# Designing an antibody Fv against an XRE family transcriptional regulator

The target is an XRE family transcriptional regulator from Myxococcota, possibly a single domain of it.

Target sequence: MAAKRSPGRPRKRETKFSRWIDASKMNRDEVAVALGINRTHLDKVCRGGCRPGLALALRIEKLTQGAIPAAEWLNVRIEGS

Starting Fv, numbered sequentially along each chain (H: heavy, L: light; target residues take no prefix): VH: QVQLVQSGAEVKKPGSSVKVSCKASGGTLNGNAVSWVRQAPGQGLEWMGWIFLTKSLKNYAQKFQGRVIITADESSNTAYMELNSLKSEDTAVYYCAKSPNSRRRSSSGSLAGPFAIWGQGTMVTVSS VL: DIVLTQTPLSLPVSLGDQASISCRSSQSLQNDDGNTYFHWYLQKPGQSPKLLIYKVSNRASGVPDRFSGSGSGTDFTLKISRVEAEDLGVYFCSQVSPGLIYTFGAGTKLELK

Co-folded model of the target and the binder:
């Protein structure tokens, strides 16, 4: 089935990246280190509180071996917007 | 005390492949990254890639992309490095290395931690 | 990739001398978590490298206090206050950048005059 989001609905505090991390069993503090960001920044990205910049989005794509492509973040509504 | 023990020296012909093993004892590799580092005779250290065993996540240095395959077997607590299409320039000692095993809420540097634990090295000689 | 440039590449000394080795990175190594993942290793002839200093200034277990590391940003220094024979060998700096990309300096050979 094509992955279609409901128009205008924000992500419910769980981005695809957040779910990927949970499935990977990686410690989120270690994921933050691997991406070169602090834990608070990672948490915001994971819940849709901010979009990663291009450099961070590319690092996420590489870390996840393409499971979370950089373009994914174009479809994420910012939390509280 | 985690120790890393590597497979023995190998002599290979150009164009062939080599697969070096790195077995851990005294602790698990699960939840840890293992890196491979090589050193040509008289030269410096060159990082090749790492594997994070829990999810088989891996990254390779650009120089080796397409020729190196890093794998792991959780049940035998062993990491492997395979280098294909060998050339004489690949003659080197190959090391596996890792940071100390992480604890829950260990320092936020376990994946980016130093190589505190090294295998003894595996000499791979490529000659015709 | 981040390039680490070590100077000097060869450092002849007499026992008892103070020694200083510099490592400069092509870009800042300050991470957003407040850490700098910059490390020093010593490799003695015929041996695997051995961790000496981690995260700029922390001595690894069993490393004598005559070794000290310092620096920030792009400039890092390893100092040996009084060189002993067991300190001879090749010193490598290293860094870990985001995405867990590791690089090493070319090495500094500490050797007797």
């Amino acid at each position: 089935m094509a992955a279609k989001r409901s128009p205008g609905r924000p992500r419910k505090r769980e981005t695809k990246f957040s779910r990927w991390i949970d499935a990977s069993k990686m410690n989120r503090d270690e994921v933050a280190v691997a991406l070169g960001i602090n834990r608070t920044h990672l948490d915001k990205v994971c819940r849709g509180g901010c979009r990663p910049g291009l450099a961070l989005a590319l690092r996420i794509e590489k870390l996840t071996q393409g499971a979370i492509p950089a373009a994914e973040w174009l479809n994420v509504r910012i939390e509280g917007s | 005390q985690v120790q890393l023990v590597q497979s023995g020296a190998e002599v290979k012909k150009p164009g062939s492949s080599v697969k070096v093993s790195c077995k851990a004892s005294g602790g698990t590799l699960n939840g840890n990254a293992v890196s491979w580092v090589r050193q040509a005779p008289g030269q410096g250290l060159e990082w090749m890639g790492w594997i994070f065993l829990t999810k088989s996540l891996k990254n390779y240095a650009q120089k080796f992309q397409g020729r190196v395959i890093i794998t792991a077997d959780e049940s035998s607590n062993t990491a492997y490095m395979e280098l294909n299409s060998l050339k004489s320039e690949d003659t080197a000692v190959y090391y596996c290395a890792k940071s100390p095993n992480s604890r829950r809420r260990s320092s936020s540097g376990s994946l980016a931690g130093p190589f505190a634990i090294w295998g003894q090295g595996t000499m791979v000689t490529v000659s015709s | 990739d981040i390039v680490l440039t070590q100077t000097p590449l060869s450092l002849p000394v007499s026992l008892g001398d103070q020694a200083s080795i510099s490592c400069r990175s092509s870009q800042s190594l300050q991470n957003d978590d407040g850490n700098t993942y910059f490390h020093w290793y010593l490799q003695k002839p015929g041996q695997s490298p051995k961790l000496l200093i981690y995260k700029v200034s922390n001595r690894a277990s069993g490393v004598p206090d005559r070794f000290s590391g310092s620096g920030s940003g792009t400039d890092f220094t390893l100092k040996i206050s009084r060189v002993e024979a067991e300190d001879l060998g090749v010193y490598f700096c290293s860094q870990v950048s985001p995405g867990l990309i590791y690089t090493f300096g070319a090495g500094t050979k500490l050797e007797l005059k």

All structures and binding effects described here are computed, and none has been measured.

## Round 1: H:L111M

H:L111M, in CDR-H3, leaves predicted affinity about level with the starting design, which remains the template. The leucine rests against target E30. Methionine, also hydrophobic but longer and more flexible, reaches M26 and hydrogen-bonds to E30 through its own backbone, with no net benefit.

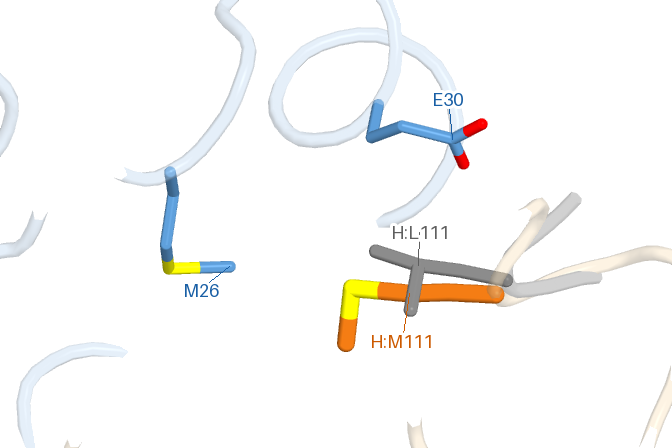
H:L111M beside target M26 and E30, with the old side chain gray, the new one orange and target residues blue. Throughout, dashed lines are the polar contacts of just the one model drawn; the text follows the consensus of the predictions, so the two can differ.

## Round 2: H:S56L

With H:S56L in CDR-H2, the ranking is essentially unchanged and the template stays. Serine only grazes target Q65, and leucine finds no lasting partner. The added hydrophobic surface seems to have nothing to cover.

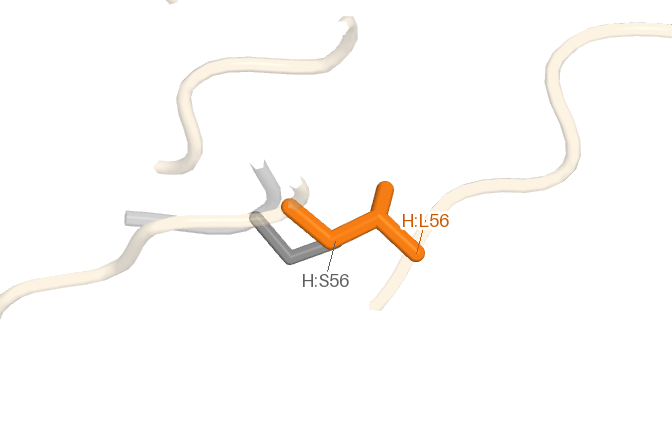
H:S56L, with no target residue near enough to be drawn.

## Round 3: H:L111Y

H:L111Y ranks lower and is dropped. Where the CDR-H3 leucine lies against target E30, tyrosine cannot be placed reliably. Since methionine is tolerated, the site may accept a flexible chain more readily than a broad, rigid ring.

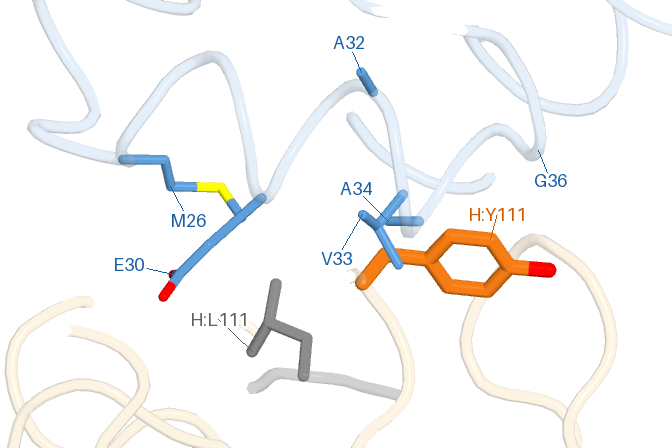
H:L111Y laid onto the earlier design's pose, with target M26, E30, A32, V33, A34 and G36.

## Round 4: L:G99N

Predicted affinity is much lower with L:G99N in CDR-L3, and the substitution is discarded. The glycine forms a backbone-to-backbone hydrogen bond with target A34, while the asparagine variant has no dependable binding geometry. Such a close approach may leave no room for a side chain, or may need a backbone conformation that glycine adopts most easily.

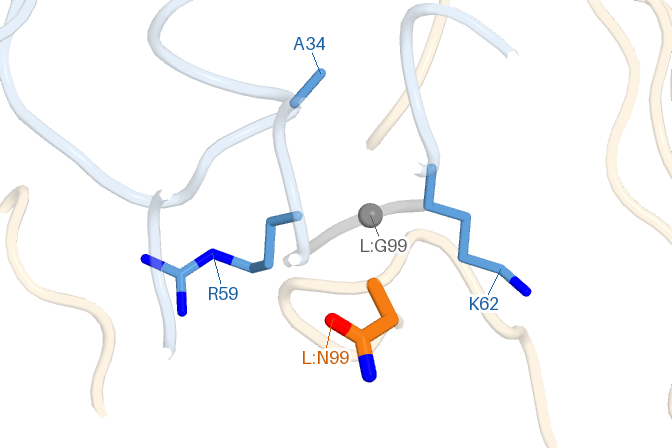
L:G99N with target A34, R59 and K62.

## Round 5: H:R105N + L:P98V + L:G99R

H:R105N + L:P98V + L:G99R ranks far below the template and is set aside. Beforehand, H:R105 in CDR-H3 brushes target D29, and in CDR-L3, L:P98 sits against G36 and R59 while L:G99 bonds to A34. None of the replacements can be positioned with confidence. Losing the glycine is a plausible cause given round 4, but the other substitutions may contribute.

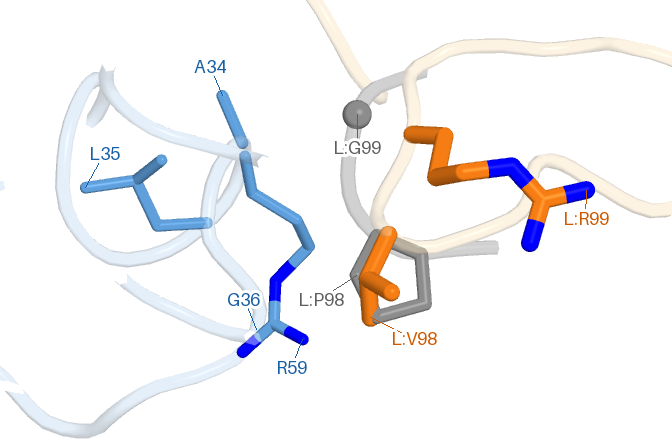
L:P98V and L:G99R near target A34, L35, G36 and R59.

## Round 6: L:N31R

L:N31R, in CDR-L1, improves the modelled interface and becomes the template. Asparagine hardly reaches target G36. Arginine lies against it and hydrogen-bonds to the backbone of V33. Carbonyl groups near the end of a helix often lack partners, so a long, positively charged donor probably suits this spot.

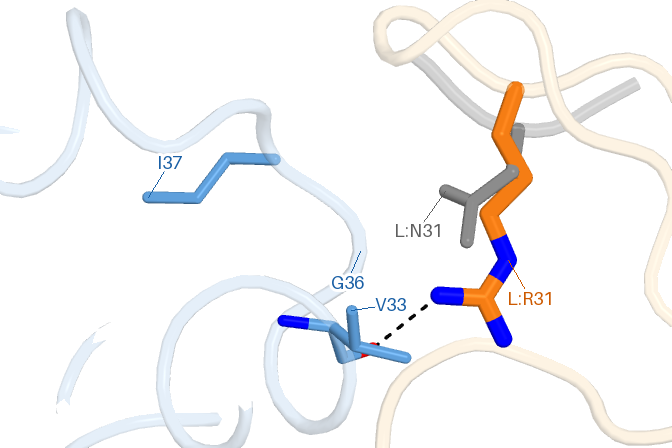
L:N31R with target V33, G36 and I37.

## Round 7: L:D32N

The design carrying L:D32N ranks lower than the new template and is not kept. At this CDR-L1 position, aspartate and asparagine both just skim target N38, and elsewhere H:N59 gains packing against K62. The contacts do not explain the decline, though the lost negative charge could matter.

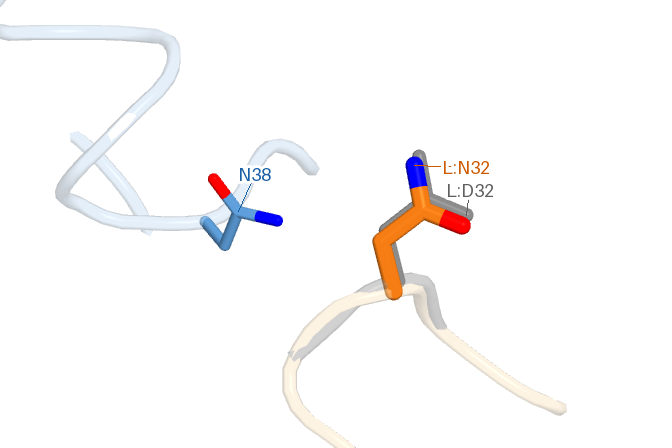
L:D32N next to target N38.

## Round 8: L:R31Y

L:R31Y lowers predicted affinity, so arginine stays in CDR-L1. Tyrosine covers target V33 and G36 but lacks the hydrogen bond to the V33 backbone. Both the short asparagine and the bulky tyrosine trail arginine, which suggests that the position rewards a donor able to reach that backbone.

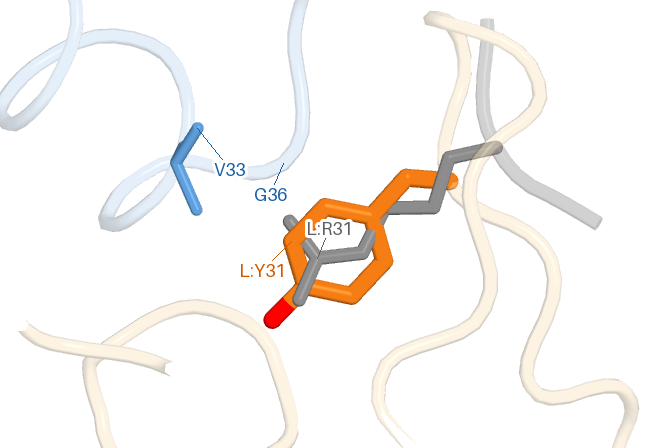
L:R31Y against target V33 and G36.

## Round 9: L:P98L

The modelled interface deteriorates with L:P98L in CDR-L3, and proline is retained. Leucine keeps the contact with target R59 but gives up G36. H:L111 gains M26, while L:R31 also loses its packing against G36 and H:N59 loses a hydrogen bond to K62. Proline's compact ring may hold the loop in a shape that seats its neighbours well.

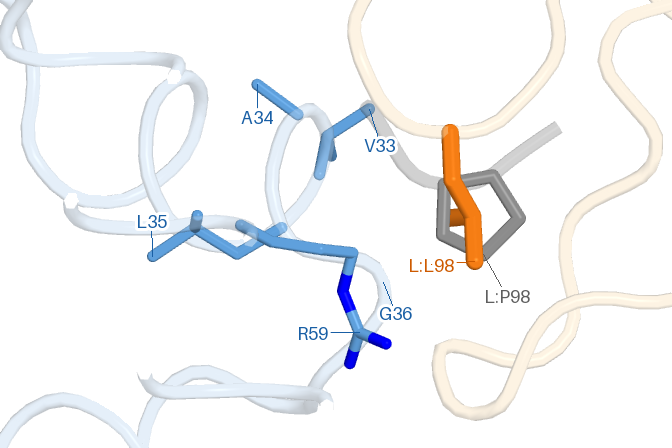
L:P98L with target V33, A34, L35, G36 and R59.

## Round 10: L:Y37F

L:Y37F in CDR-L1 ranks lower, leaving the template as it is. Either ring lies against target V33. Without the hydroxyl, L:R31 no longer rests on G36, although the H:S56 backbone gains a hydrogen bond to Q65. The hydroxyl has no target hydrogen bond of its own, so it may help indirectly by organising the loop.

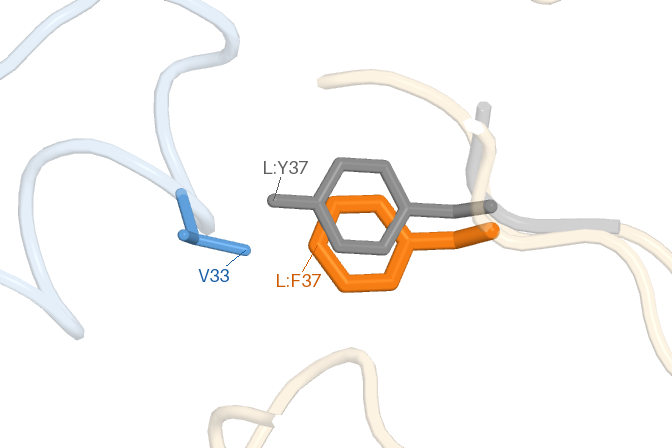
L:Y37F beside target V33.

## Round 11: H:F52Y + L:D33E + L:F38L

Predicted affinity holds steady with H:F52Y + L:D33E + L:F38L, and the set is not adopted. In CDR-H2, tyrosine meets target M26 as phenylalanine does. In CDR-L1, glutamate preserves the acidic contact with N38, and neither residue at L:38 engages the target consistently. L:R31 loses its packing against G36. These conservative substitutions appear tolerated as a group, though opposing effects could cancel.

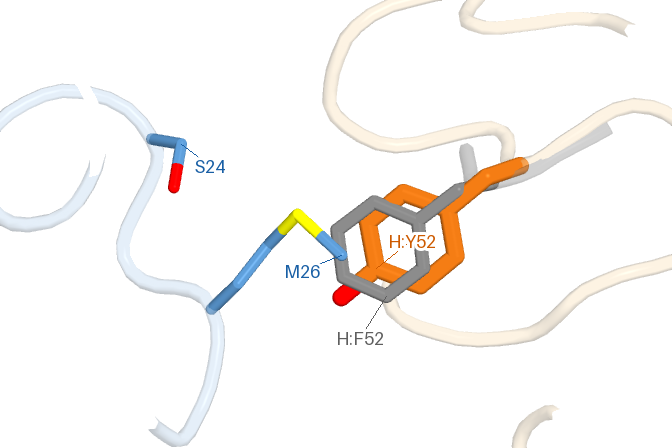
H:F52Y with target S24 and M26.

## Round 12: H:K58R + H:S110D + H:A112S

H:K58R + H:S110D + H:A112S ranks below the template and goes no further. H:58 in CDR-H2 stays at the fringe of target Q65, and H:110 in CDR-H3 at the fringe of E30. Serine at H:112 makes fuller contact with V33 than alanine does. An aspartate near E30 may be repelled, and a hydroxyl is a poor match for valine, but neither effect is isolated.

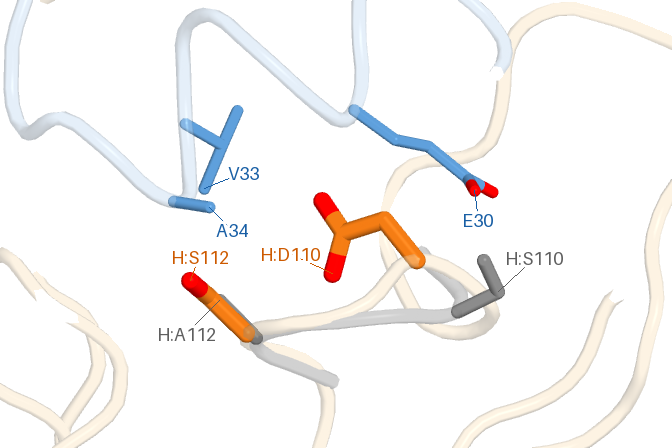
H:A112S and H:S110D near target E30, V33 and A34.

## Round 13: L:D32N + L:D33G + L:Y37V

L:D32N + L:D33G + L:Y37V, all in CDR-L1, gives much lower predicted affinity and is discarded. L:N32 grazes target I37 as well as N38, glycine at L:33 gives up most of the aspartate's contact with N38, and valine still touches V33. H:K55 picks up A23. L:D32N is already unfavorable alone, and removing another charge and an aromatic ring may add to the cost.

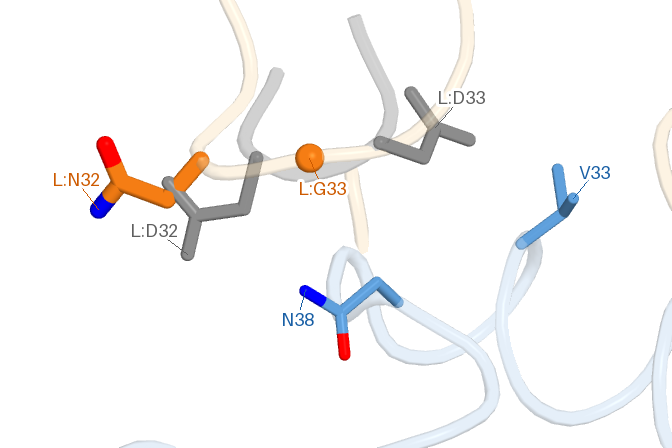
L:D33G and L:D32N with target V33 and N38.

## Round 14: H:F52V + H:A112D + L:P98T

The ranking falls sharply with H:F52V + H:A112D + L:P98T, so the template stands. The set removes the CDR-H2 ring from target M26, puts a CDR-H3 charge near V33, and replaces the CDR-L3 proline that meets G36 and R59. The model settles on no trustworthy placement for the new residues. Each could be harmful, and their shares cannot be separated.

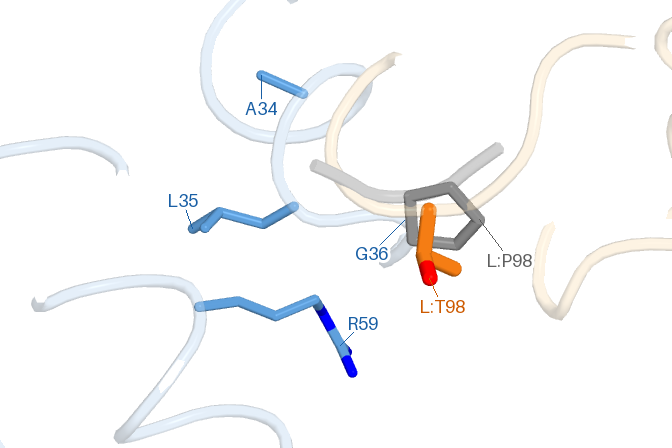
L:P98T near target A34, L35, G36 and R59.

## Round 15: H:L57G + H:S102N + L:L100F

With H:L57G + H:S102N + L:L100F, the modelled interface deteriorates greatly, and none is carried forward. The CDR-H2 leucine spans target W20, M26 and Q65, whereas glycine only skims L63 and Q65. H:102 in CDR-H3 has no stable contact either way, and phenylalanine in CDR-L3 keeps the leucine's contact with A34.

Elsewhere, H:W50 gains L63, H:T54 and H:S56 engage S24, H:K55 leaves S24, and H:N59 loses its bond to K62. Uncovering the hydrophobic W20 and M26 patch is a likely cost, though it is not tested alone.

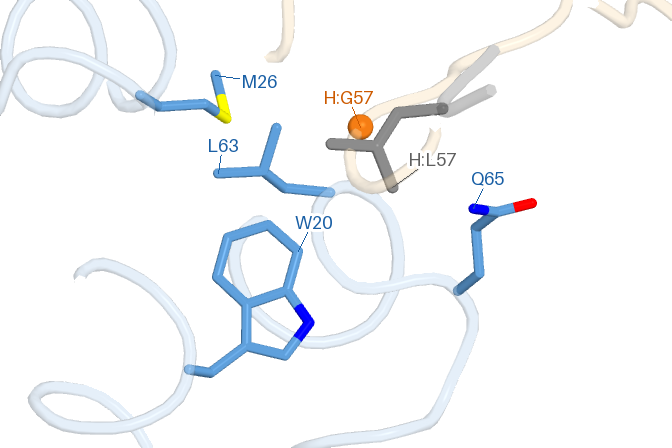
H:L57G with target W20, M26, L63 and Q65.

## Round 16: H:T54S + H:S102G + H:A112E

H:T54S + H:S102G + H:A112E ranks much lower and is dropped. H:54 in CDR-H2 loses its faint contact with target S24. In CDR-H3, H:102 remains disengaged, and glutamate at H:112 presses against V33, which alanine only brushes.

The pose shifts: H:W50 gains A34, H:F52 moves from M26 to E30, H:K55 moves from S24 to M26, and H:L57 leaves W20. A carboxylate against valine and close to E30 could drive this, but that is an inference from a combined change.

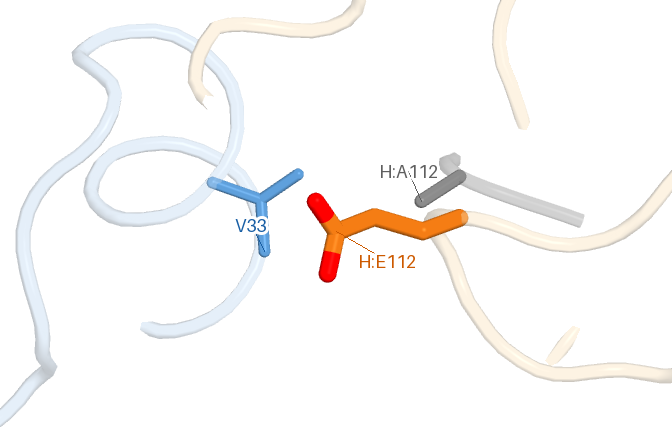
H:A112E and target V33, with the old binder laid onto the new pose.

## Round 17: H:F52Y + H:K55I + H:P114V

Predicted affinity is much higher with H:F52Y + H:K55I + H:P114V, and this design becomes the template. In CDR-H2, tyrosine keeps target M26 while also contacting and hydrogen-bonding to E30. Isoleucine takes over the lysine's contacts with W20 and S24, offering an uncharged hydrophobic surface to the tryptophan. H:114 in CDR-H3 has no persistent target contact before or after, though replacing proline may free the loop.

The pose shifts and CDR-H1 joins the interface. H:G31 bonds to N27 backbone to backbone, and H:N32 bonds to N27 and lies against E30. In exchange, H:N59 loses its bond to K62, H:L111 leaves E30 and L:P98 leaves G36. H:F52Y brings neither the E30 bond nor a gain in round 11, so the credit stays with the combination.

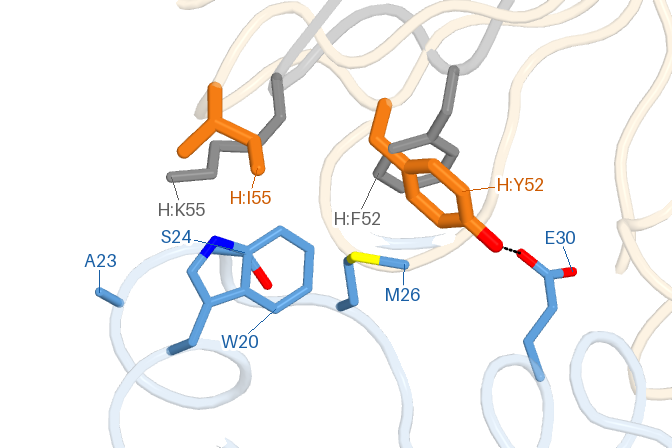
H:K55I and H:F52Y with target W20, A23, S24, M26 and E30.

## The final design

The best design overall is that of round 17, carrying L:N31R + H:F52Y + H:K55I + H:P114V. It ranks far above the start, and its interface is predicted with confidence.

Final sequences: VH: QVQLVQSGAEVKKPGSSVKVSCKASGGTLNGNAVSWVRQAPGQGLEWMGWIYLTISLKNYAQKFQGRVIITADESSNTAYMELNSLKSEDTAVYYCAKSPNSRRRSSSGSLAGVFAIWGQGTMVTVSS VL: DIVLTQTPLSLPVSLGDQASISCRSSQSLQRDDGNTYFHWYLQKPGQSPKLLIYKVSNRASGVPDRFSGSGSGTDFTLKISRVEAEDLGVYFCSQVSPGLIYTFGAGTKLELK

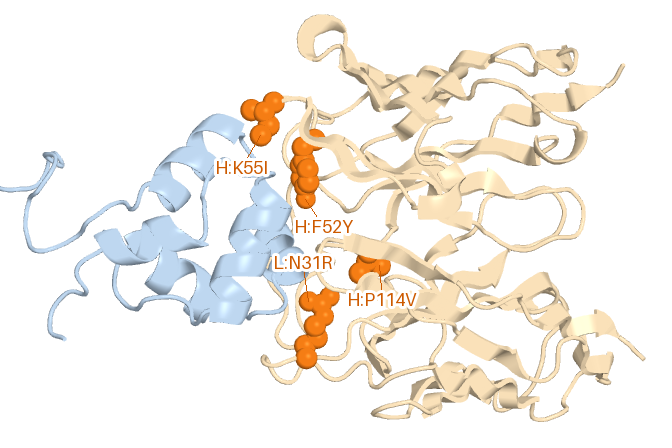
The whole final complex, with the target pale blue, the binder pale orange and side chains that differ from the start as orange spheres.

## What this target wants from a binder

The predictions favor hydrophobic cover for target W20 and M26, supplied by aliphatic side chains at H:55 and H:57 and an aromatic ring at H:52. On the target helix carrying E30, they favor hydrogen-bond donors: E30 bonds with H:Y52, H:S99 and the backbones of H:A33 and H:G113. Nearby, H:G31 and H:N32 hold N27. Salt bridges join H:E74 in the framework to K25 and H:R105 to D29, although that arginine also lies close to the like-charged R39.

Around target V33, A34 and G36, the models favor a close fit to the backbone. That means arginine at L:31 to reach V33, glycine at L:99 to bond with A34, and tyrosine at L:37 against V33, with L:L100 supplying nonpolar contact. Proline at L:98 and aspartate at L:32 also outrank their single replacements in the earlier pose.

The predictions argue against a side chain at L:99 and a tyrosine ring at H:111. With less certainty, because these substitutions come only in groups, they disfavor shrinking H:52 or H:57 and placing acidic residues at H:110 or H:112, near target E30.